# Tuning a minibinder against FabZ, one mutant at a time

The surface this 65-residue minibinder covers combines an exposed strand edge, a largely hydrophobic patch on the neighbouring helix, and a rim of loops. It belongs to FabZ, the 3-hydroxyacyl-[acyl-carrier-protein] dehydratase of Cereibacter sphaeroides.

Target: MTEAAEATLSADIQLIQRIIPHRYPFLLVDRVRDIVPNQSAVGIKCVTMNEPQFTGHFPGLPIFPGVQIIEAMAQTAAVLVGVSLDLADKGAKVYFMGIDGAKFRRKVVPGDVLEMTVTVKRGGGKVWKFEGRASVDGELAAEAEFAAMLDIPKG

Starting binder: GDKAYFRYEIAFRLVLELIWLALGGDEDGEFSLYNLSFTDKSIEFKVKLKSDDKEETVKIKFEFN

A model of the two together, with the target as the first chain:
């Protein structure tokens, strides 16, 4: 299979870092695949034992905090917007304004690969709304709707 | 500017961590965060928490003088 025959839009960690300002230990998305501009994308987070939150959450029982799943979906959505609007290196800022119906369905642990599908519910302006669903091996782990405001610096 | 955005990111992360603590790490819980307002003088938001047929709404406001 060649890349020319099956090209899809994606963002690797280098492009992600040019779009969003988050860095270790706050950067929670490793790559984004299957980007359909202004519509949807799938973020990938490999959960590993060496992450700093596992020192305290919980001793002897490492569980990836559910709110970090929500944050990871938000970062995935920011990358989707950034690719859709060609915002790499533009200093664009995304302010999350609300989270609606955040629910957790299973534990996420070291060794899991989170697949985070984010879908645009409303966009095209400064305020965007998303639906996010995070799965491990096809099993739903978390879901939420969330809203964000886009701020692009002049110059 | 950039300092305000960095302060916002830290505050938002702290808000999420406080919500997780309030849920007690309960993976069966549900929350909504809304009416988030962040200004030079304040951070204000409401959180609706739902767990085991219980539902609570909490308004949180921090004011800076």

All structures and outcomes here are computational predictions, and none has been tested experimentally. Mutations are always in the binder, and each mutant is compared with its parent, the best design so far.

## 1. Y5R+E27Y+F31R

On the binder's helix, Y5 rests against target P21, K93, V94 and Y95. Loop residue E27 hydrogen-bonds to the target's K107 backbone, while F31, on the first strand, nestles among target V67, I99, A102 and F104.

Predicted affinity falls, and the mutant cannot be placed reliably. Putting charges where two aromatic rings meet largely nonpolar surface is a plausible cause.

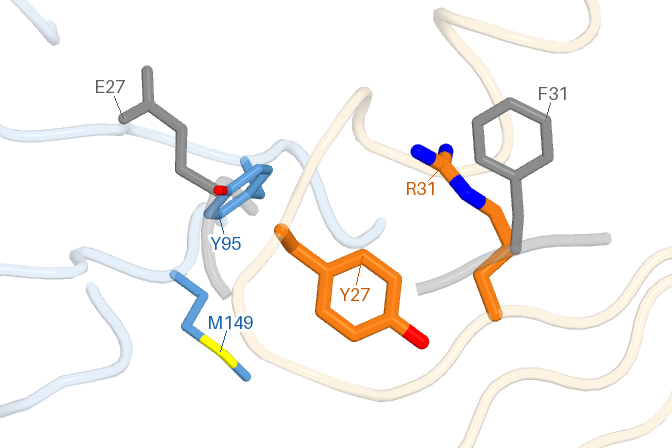
F31R and E27Y with target Y95 and M149, the old binder overlaid on the new pose (old side chains gray, new ones orange, target residues blue). The close-ups each come from a single predicted structure, whose polar contacts are dashed; the description keeps to bonds found in a majority of the models.

## 2. W20T+E30I+L33Q

Helix residue W20 hydrogen-bonds to target H57 and covers P65, G66, V67 and F104. On the binder's strand, E30 touches target G101 and K103, and L33 pairs backbones with target I99.

This mutant ranks lower. Its binding mode is uncertain, but threonine probably cannot fill the space tryptophan leaves.

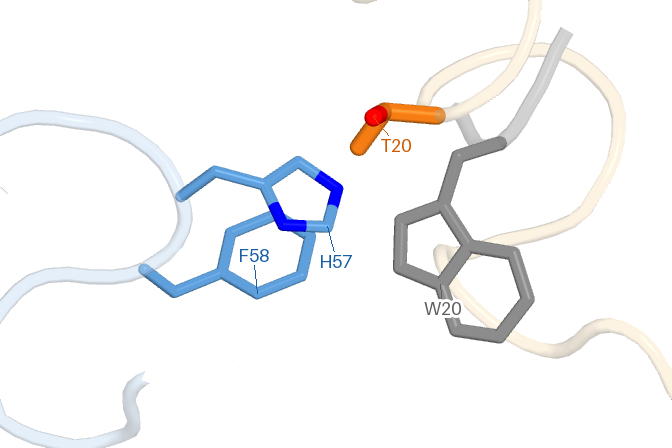
W20T with target H57 and F58, the old binder overlaid on the new pose.

## 3. E17I+E27Y+S32N

From the helix, E17 grazes target V67 and Q68. Binder E27 holds target K107, and strand residue S32 hydrogen-bonds to target D100 and the G101 backbone.

The combination is predicted to diminish binding. Asparagine may fit poorly where serine makes its bonds, though there is no dependable pose to check.

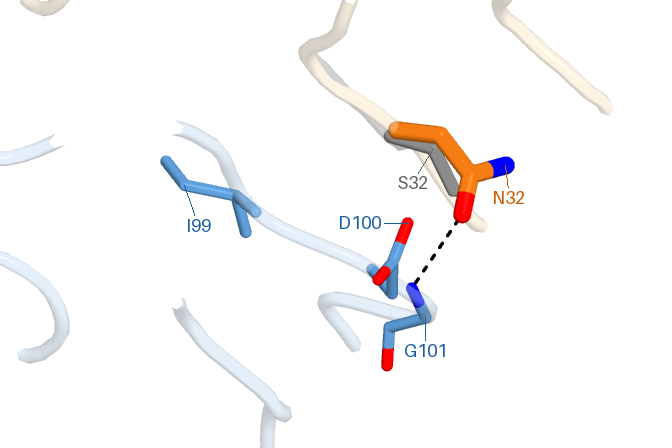
S32N beside target I99, D100 and G101.

## 4. Y5V+E27W+S32K

All three original residues hydrogen-bond to the target's backbone: Y5 at V94, E27 at K107 and S32 at G101.

The modelled interaction gets weaker, with no trustworthy placement. Valine lacks tyrosine's ring and hydroxyl, which could matter, but so could either bulkier replacement.

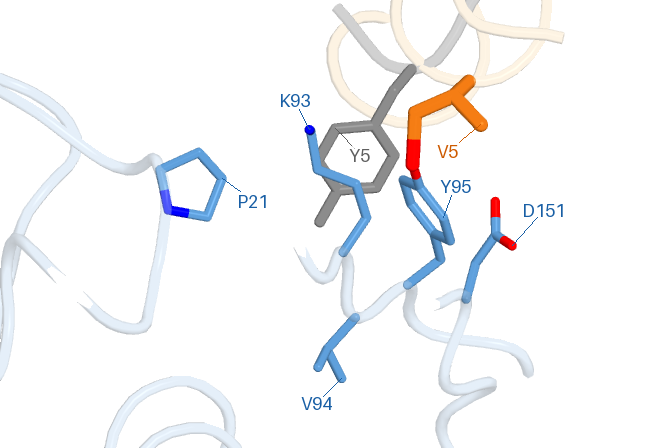
Y5V with target P21, K93, V94, Y95 and D151.

## 5. G1W+W20I+F31M

The binder's terminal G1 only brushes target K93, whereas W20 and F31 both press against target V67 and F104.

This is expected to be a weaker binder, and its geometry is unresolved. Isoleucine and methionine are still hydrophobic, so the patch may need aromatic size and shape, although G1W could also contribute.

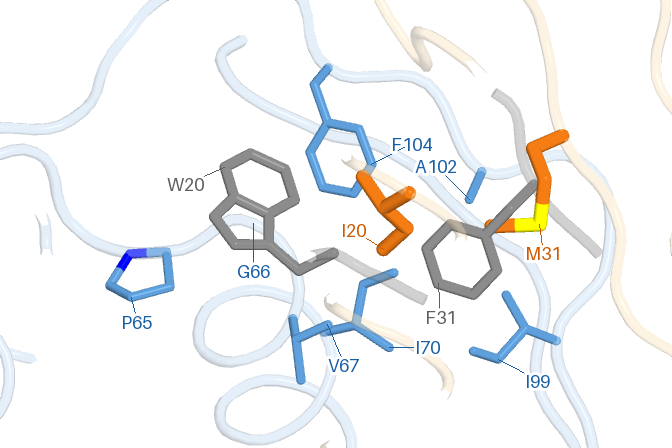
F31M and W20I among target residues including V67, I99 and F104.

## 6. Y5T+L16A

Both positions lie on the binder's helix, Y5 against target P21 and Y95, and L16 against target V67.

The pair ranks lower and yields no convincing complex. Both side chains shrink, so lost packing is a reasonable guess.

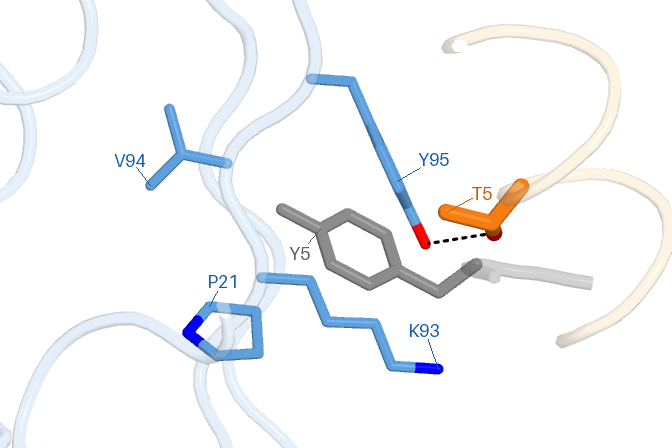
Y5T with target P21, K93, V94 and Y95.

## 7. L16Y+E30M

In the parent, still the starting design, L16 meets target V67 and E30 lies along target G101 and K103.

Predicted affinity drops, and the pose is too uncertain to read. Since mutants carrying alanine and tyrosine both lose, position 16 may prefer leucine's intermediate size, but neither change is tested alone.

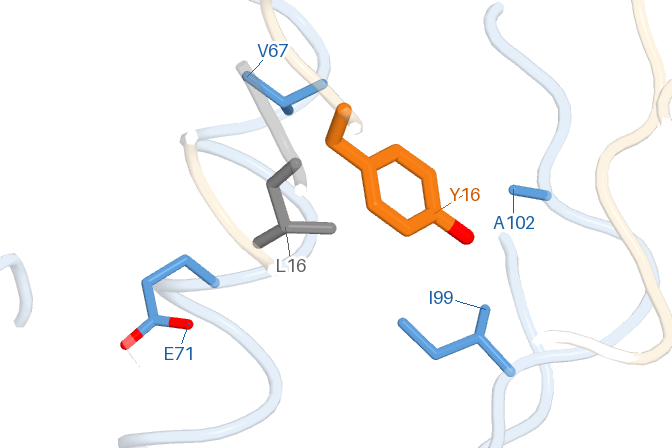
L16Y with target V67, E71, I99 and A102.

## 8. E27Y+K46E+E55D

Binder E27 leans on target K107 and bonds to its backbone. K46 and E55, on the binder's second and third strands, have no lasting target contact.

The modelled interaction gets stronger, and this mutant becomes the parent. Y27 merely skims target F104, while E46 and D55 stay off the interface, so the contacts do not explain the gain. E27Y also appears in mutants 1 and 3, suggesting that its companions there were the problem.

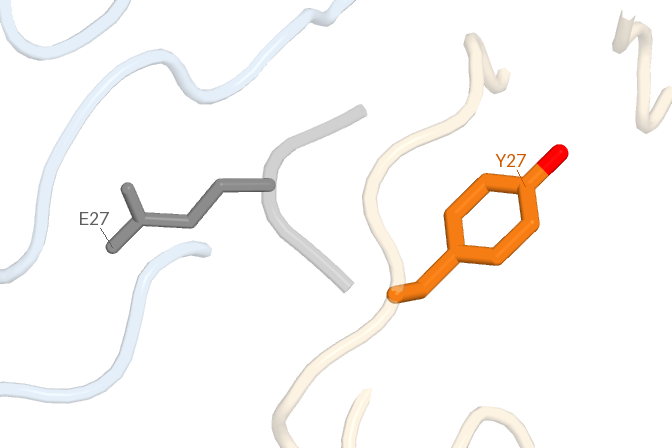
E27Y, the old binder overlaid on the new pose, with no target residue near enough to draw.

## 9. D2E+Y8F+E17I

Along the parent's helix, D2 lightly touches target K93, Y8 lies against target Y95 and hydrogen-bonds to the F96 backbone, and E17 now bonds to target Q68.

These mutations are predicted to diminish binding. E2 stays marginal, F8 keeps the ring contact without the hydrogen bond, and I17 loses touch with the target. The missing bonds may outweigh gains elsewhere, which include a salt bridge from binder R13 to target E71.

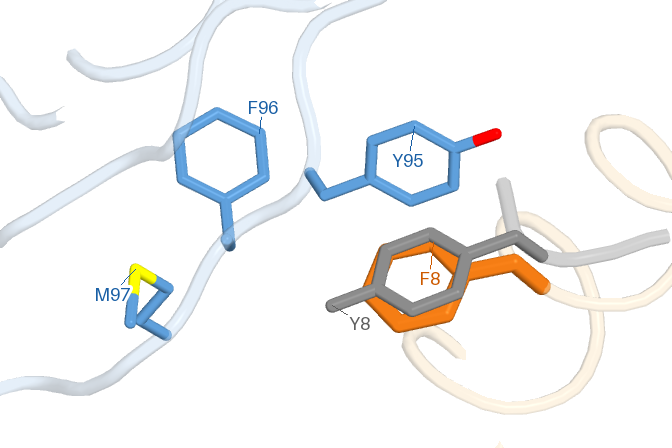
Y8F beside target Y95, F96 and M97.

## 10. E9H+E30D

Helix residue E9 hydrogen-bonds to target H22 but sits near the like-charged target E71. Binder E30 similarly lies close to target D100 while touching G101 and K103.

The mutant ranks below its parent. H9 keeps the H22 bond and adds contacts with target F96 and the V94 backbone, while D30 retains only K103. Elsewhere, binder Y5, W20 and S32 lose contacts with target V94, P65 and D100, respectively. Those losses may cancel any benefit of relieving the repulsion.

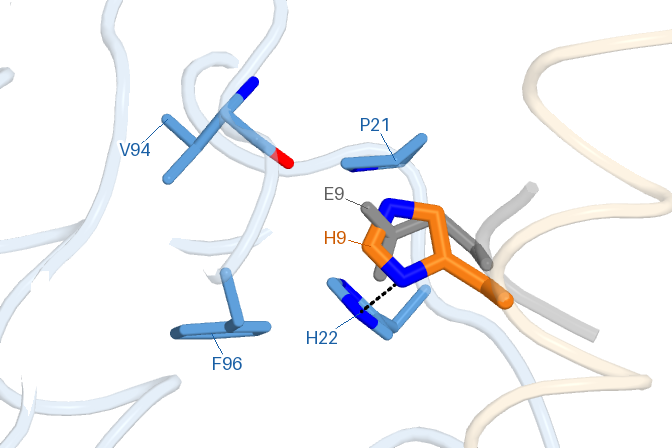
E9H with target P21, H22, V94 and F96.

## 11. Y8I+L16F+G25Q

Binder Y8 engages target Y95 and F96, L16 sits against target V67 and E71, and loop residue G25 just reaches target H57 and F58.

Predicted affinity falls sharply, and no credible pose emerges. Isoleucine cannot make tyrosine's side-chain hydrogen bond, phenylalanine may crowd position 16, and replacing glycine could strain the loop.

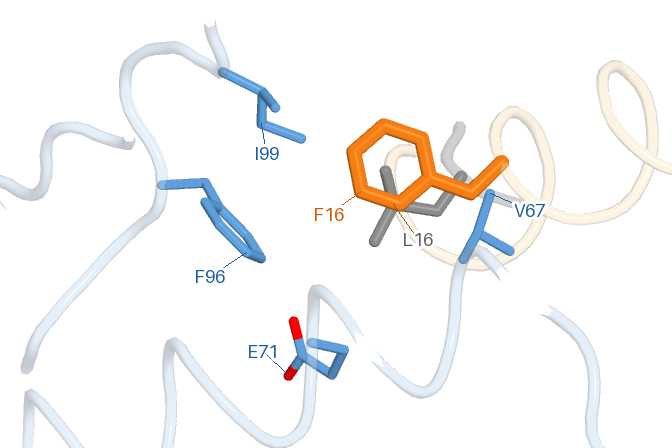
L16F with target V67, E71, F96 and I99.

## 12. E17I+D26S

Binder E17 hydrogen-bonds to target Q68, while D26, in the binder's loop, has no persistent target partner.

The pair is predicted to boost binding and is carried forward. Neither new residue holds a target contact, but binder Y27 now bonds to the target's F64 backbone and rests against G66 and I69. Removing two negative charges may help the loop settle. E17I also occurs in two losing mutants, so its own contribution is unclear.

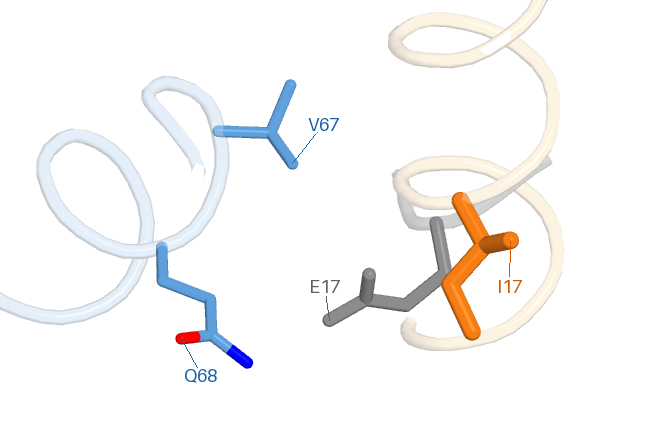
E17I with target V67 and Q68.

## 13. E9L+R13L+Y27E

On the helix, E9 bonds to target H22, and R13 lies against target F26 and bonds to its backbone. Binder Y27 contacts target I63, F64, G66, I69, F104, R106 and K107.

The result is expected to be a weaker binder. L9 and L13 still touch H22 and F26 but make no hydrogen bonds, and E27 reaches only K107. Binder W20 also loses packing against target H57 and P65. Giving up the well-seated tyrosine is probably part of the cost.

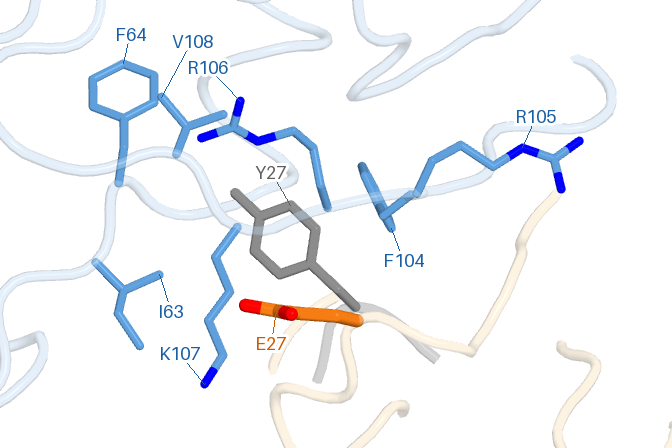
Y27E with target residues including I63, F64, F104 and K107.

## 14. E9L+N35L+E44I

Binder E9 still bonds to target H22, close to acidic E71. N35 and E44, on the binder's first and second strands, make no consistent target contact.

Predicted affinity rises substantially, and all three mutations are kept. L9 rests on target H22 without repelling E71. L35 lies against target M97 and forms a backbone hydrogen bond with it, extending the strand pairing, while I44 stays off the interface. Binder F6, F12 and R13 gain packing against target P21, I99 and E71, respectively. Longer pairing and less repulsion plausibly cooperate, though mutants 10 and 13 show that removing E9 does not guarantee a gain.

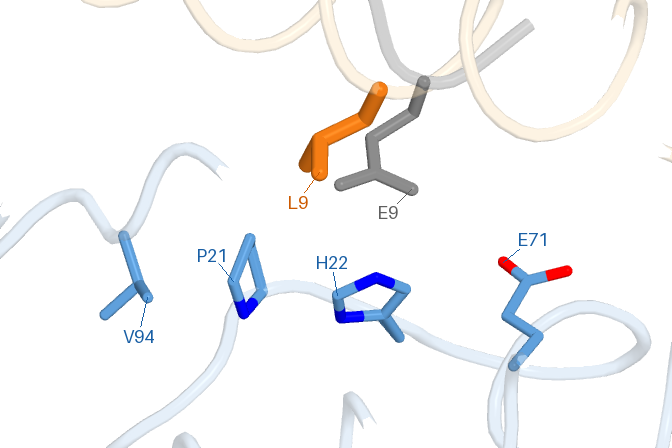
E9L with target P21, H22, E71 and V94.

## What FabZ wants from a binder

Mutant 14 is the best design, ranking far above the start with a confidently predicted interface. It carries E9L+E17I+D26S+E27Y+N35L+E44I+K46E+E55D.

Final binder: GDKAYFRYLIAFRLVLILIWLALGGSYDGEFSLYLLSFTDKSIIFEVKLKSDDKDETVKIKFEFN

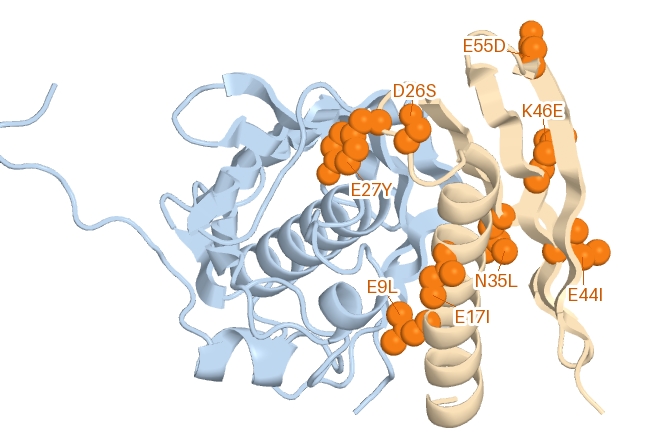
The final complex, with the target pale blue, the binder pale orange and side chains that differ from the start as orange spheres.

The predictions favor a binder strand that pairs with the target's edge: F31, L33 and L35 bond to the backbones of target A102, I99 and M97 while adding hydrophobic side chains. On the binder's helix, they favor tyrosines at 5 and 8 for packing and hydrogen bonds, F12 against target F96, and L16 and W20 over target V67. Near target E71, the best model has a neutral L9 and a salt-bridging R13, and in its loop Y27 reaches target F64 and F104.

Because every mutant combines mutations, single-position rules remain inferences. With that caveat, the predictions argue against shrinking or charging the aromatic anchors, resizing L16, or giving up hydrogen bonds to the target's backbone.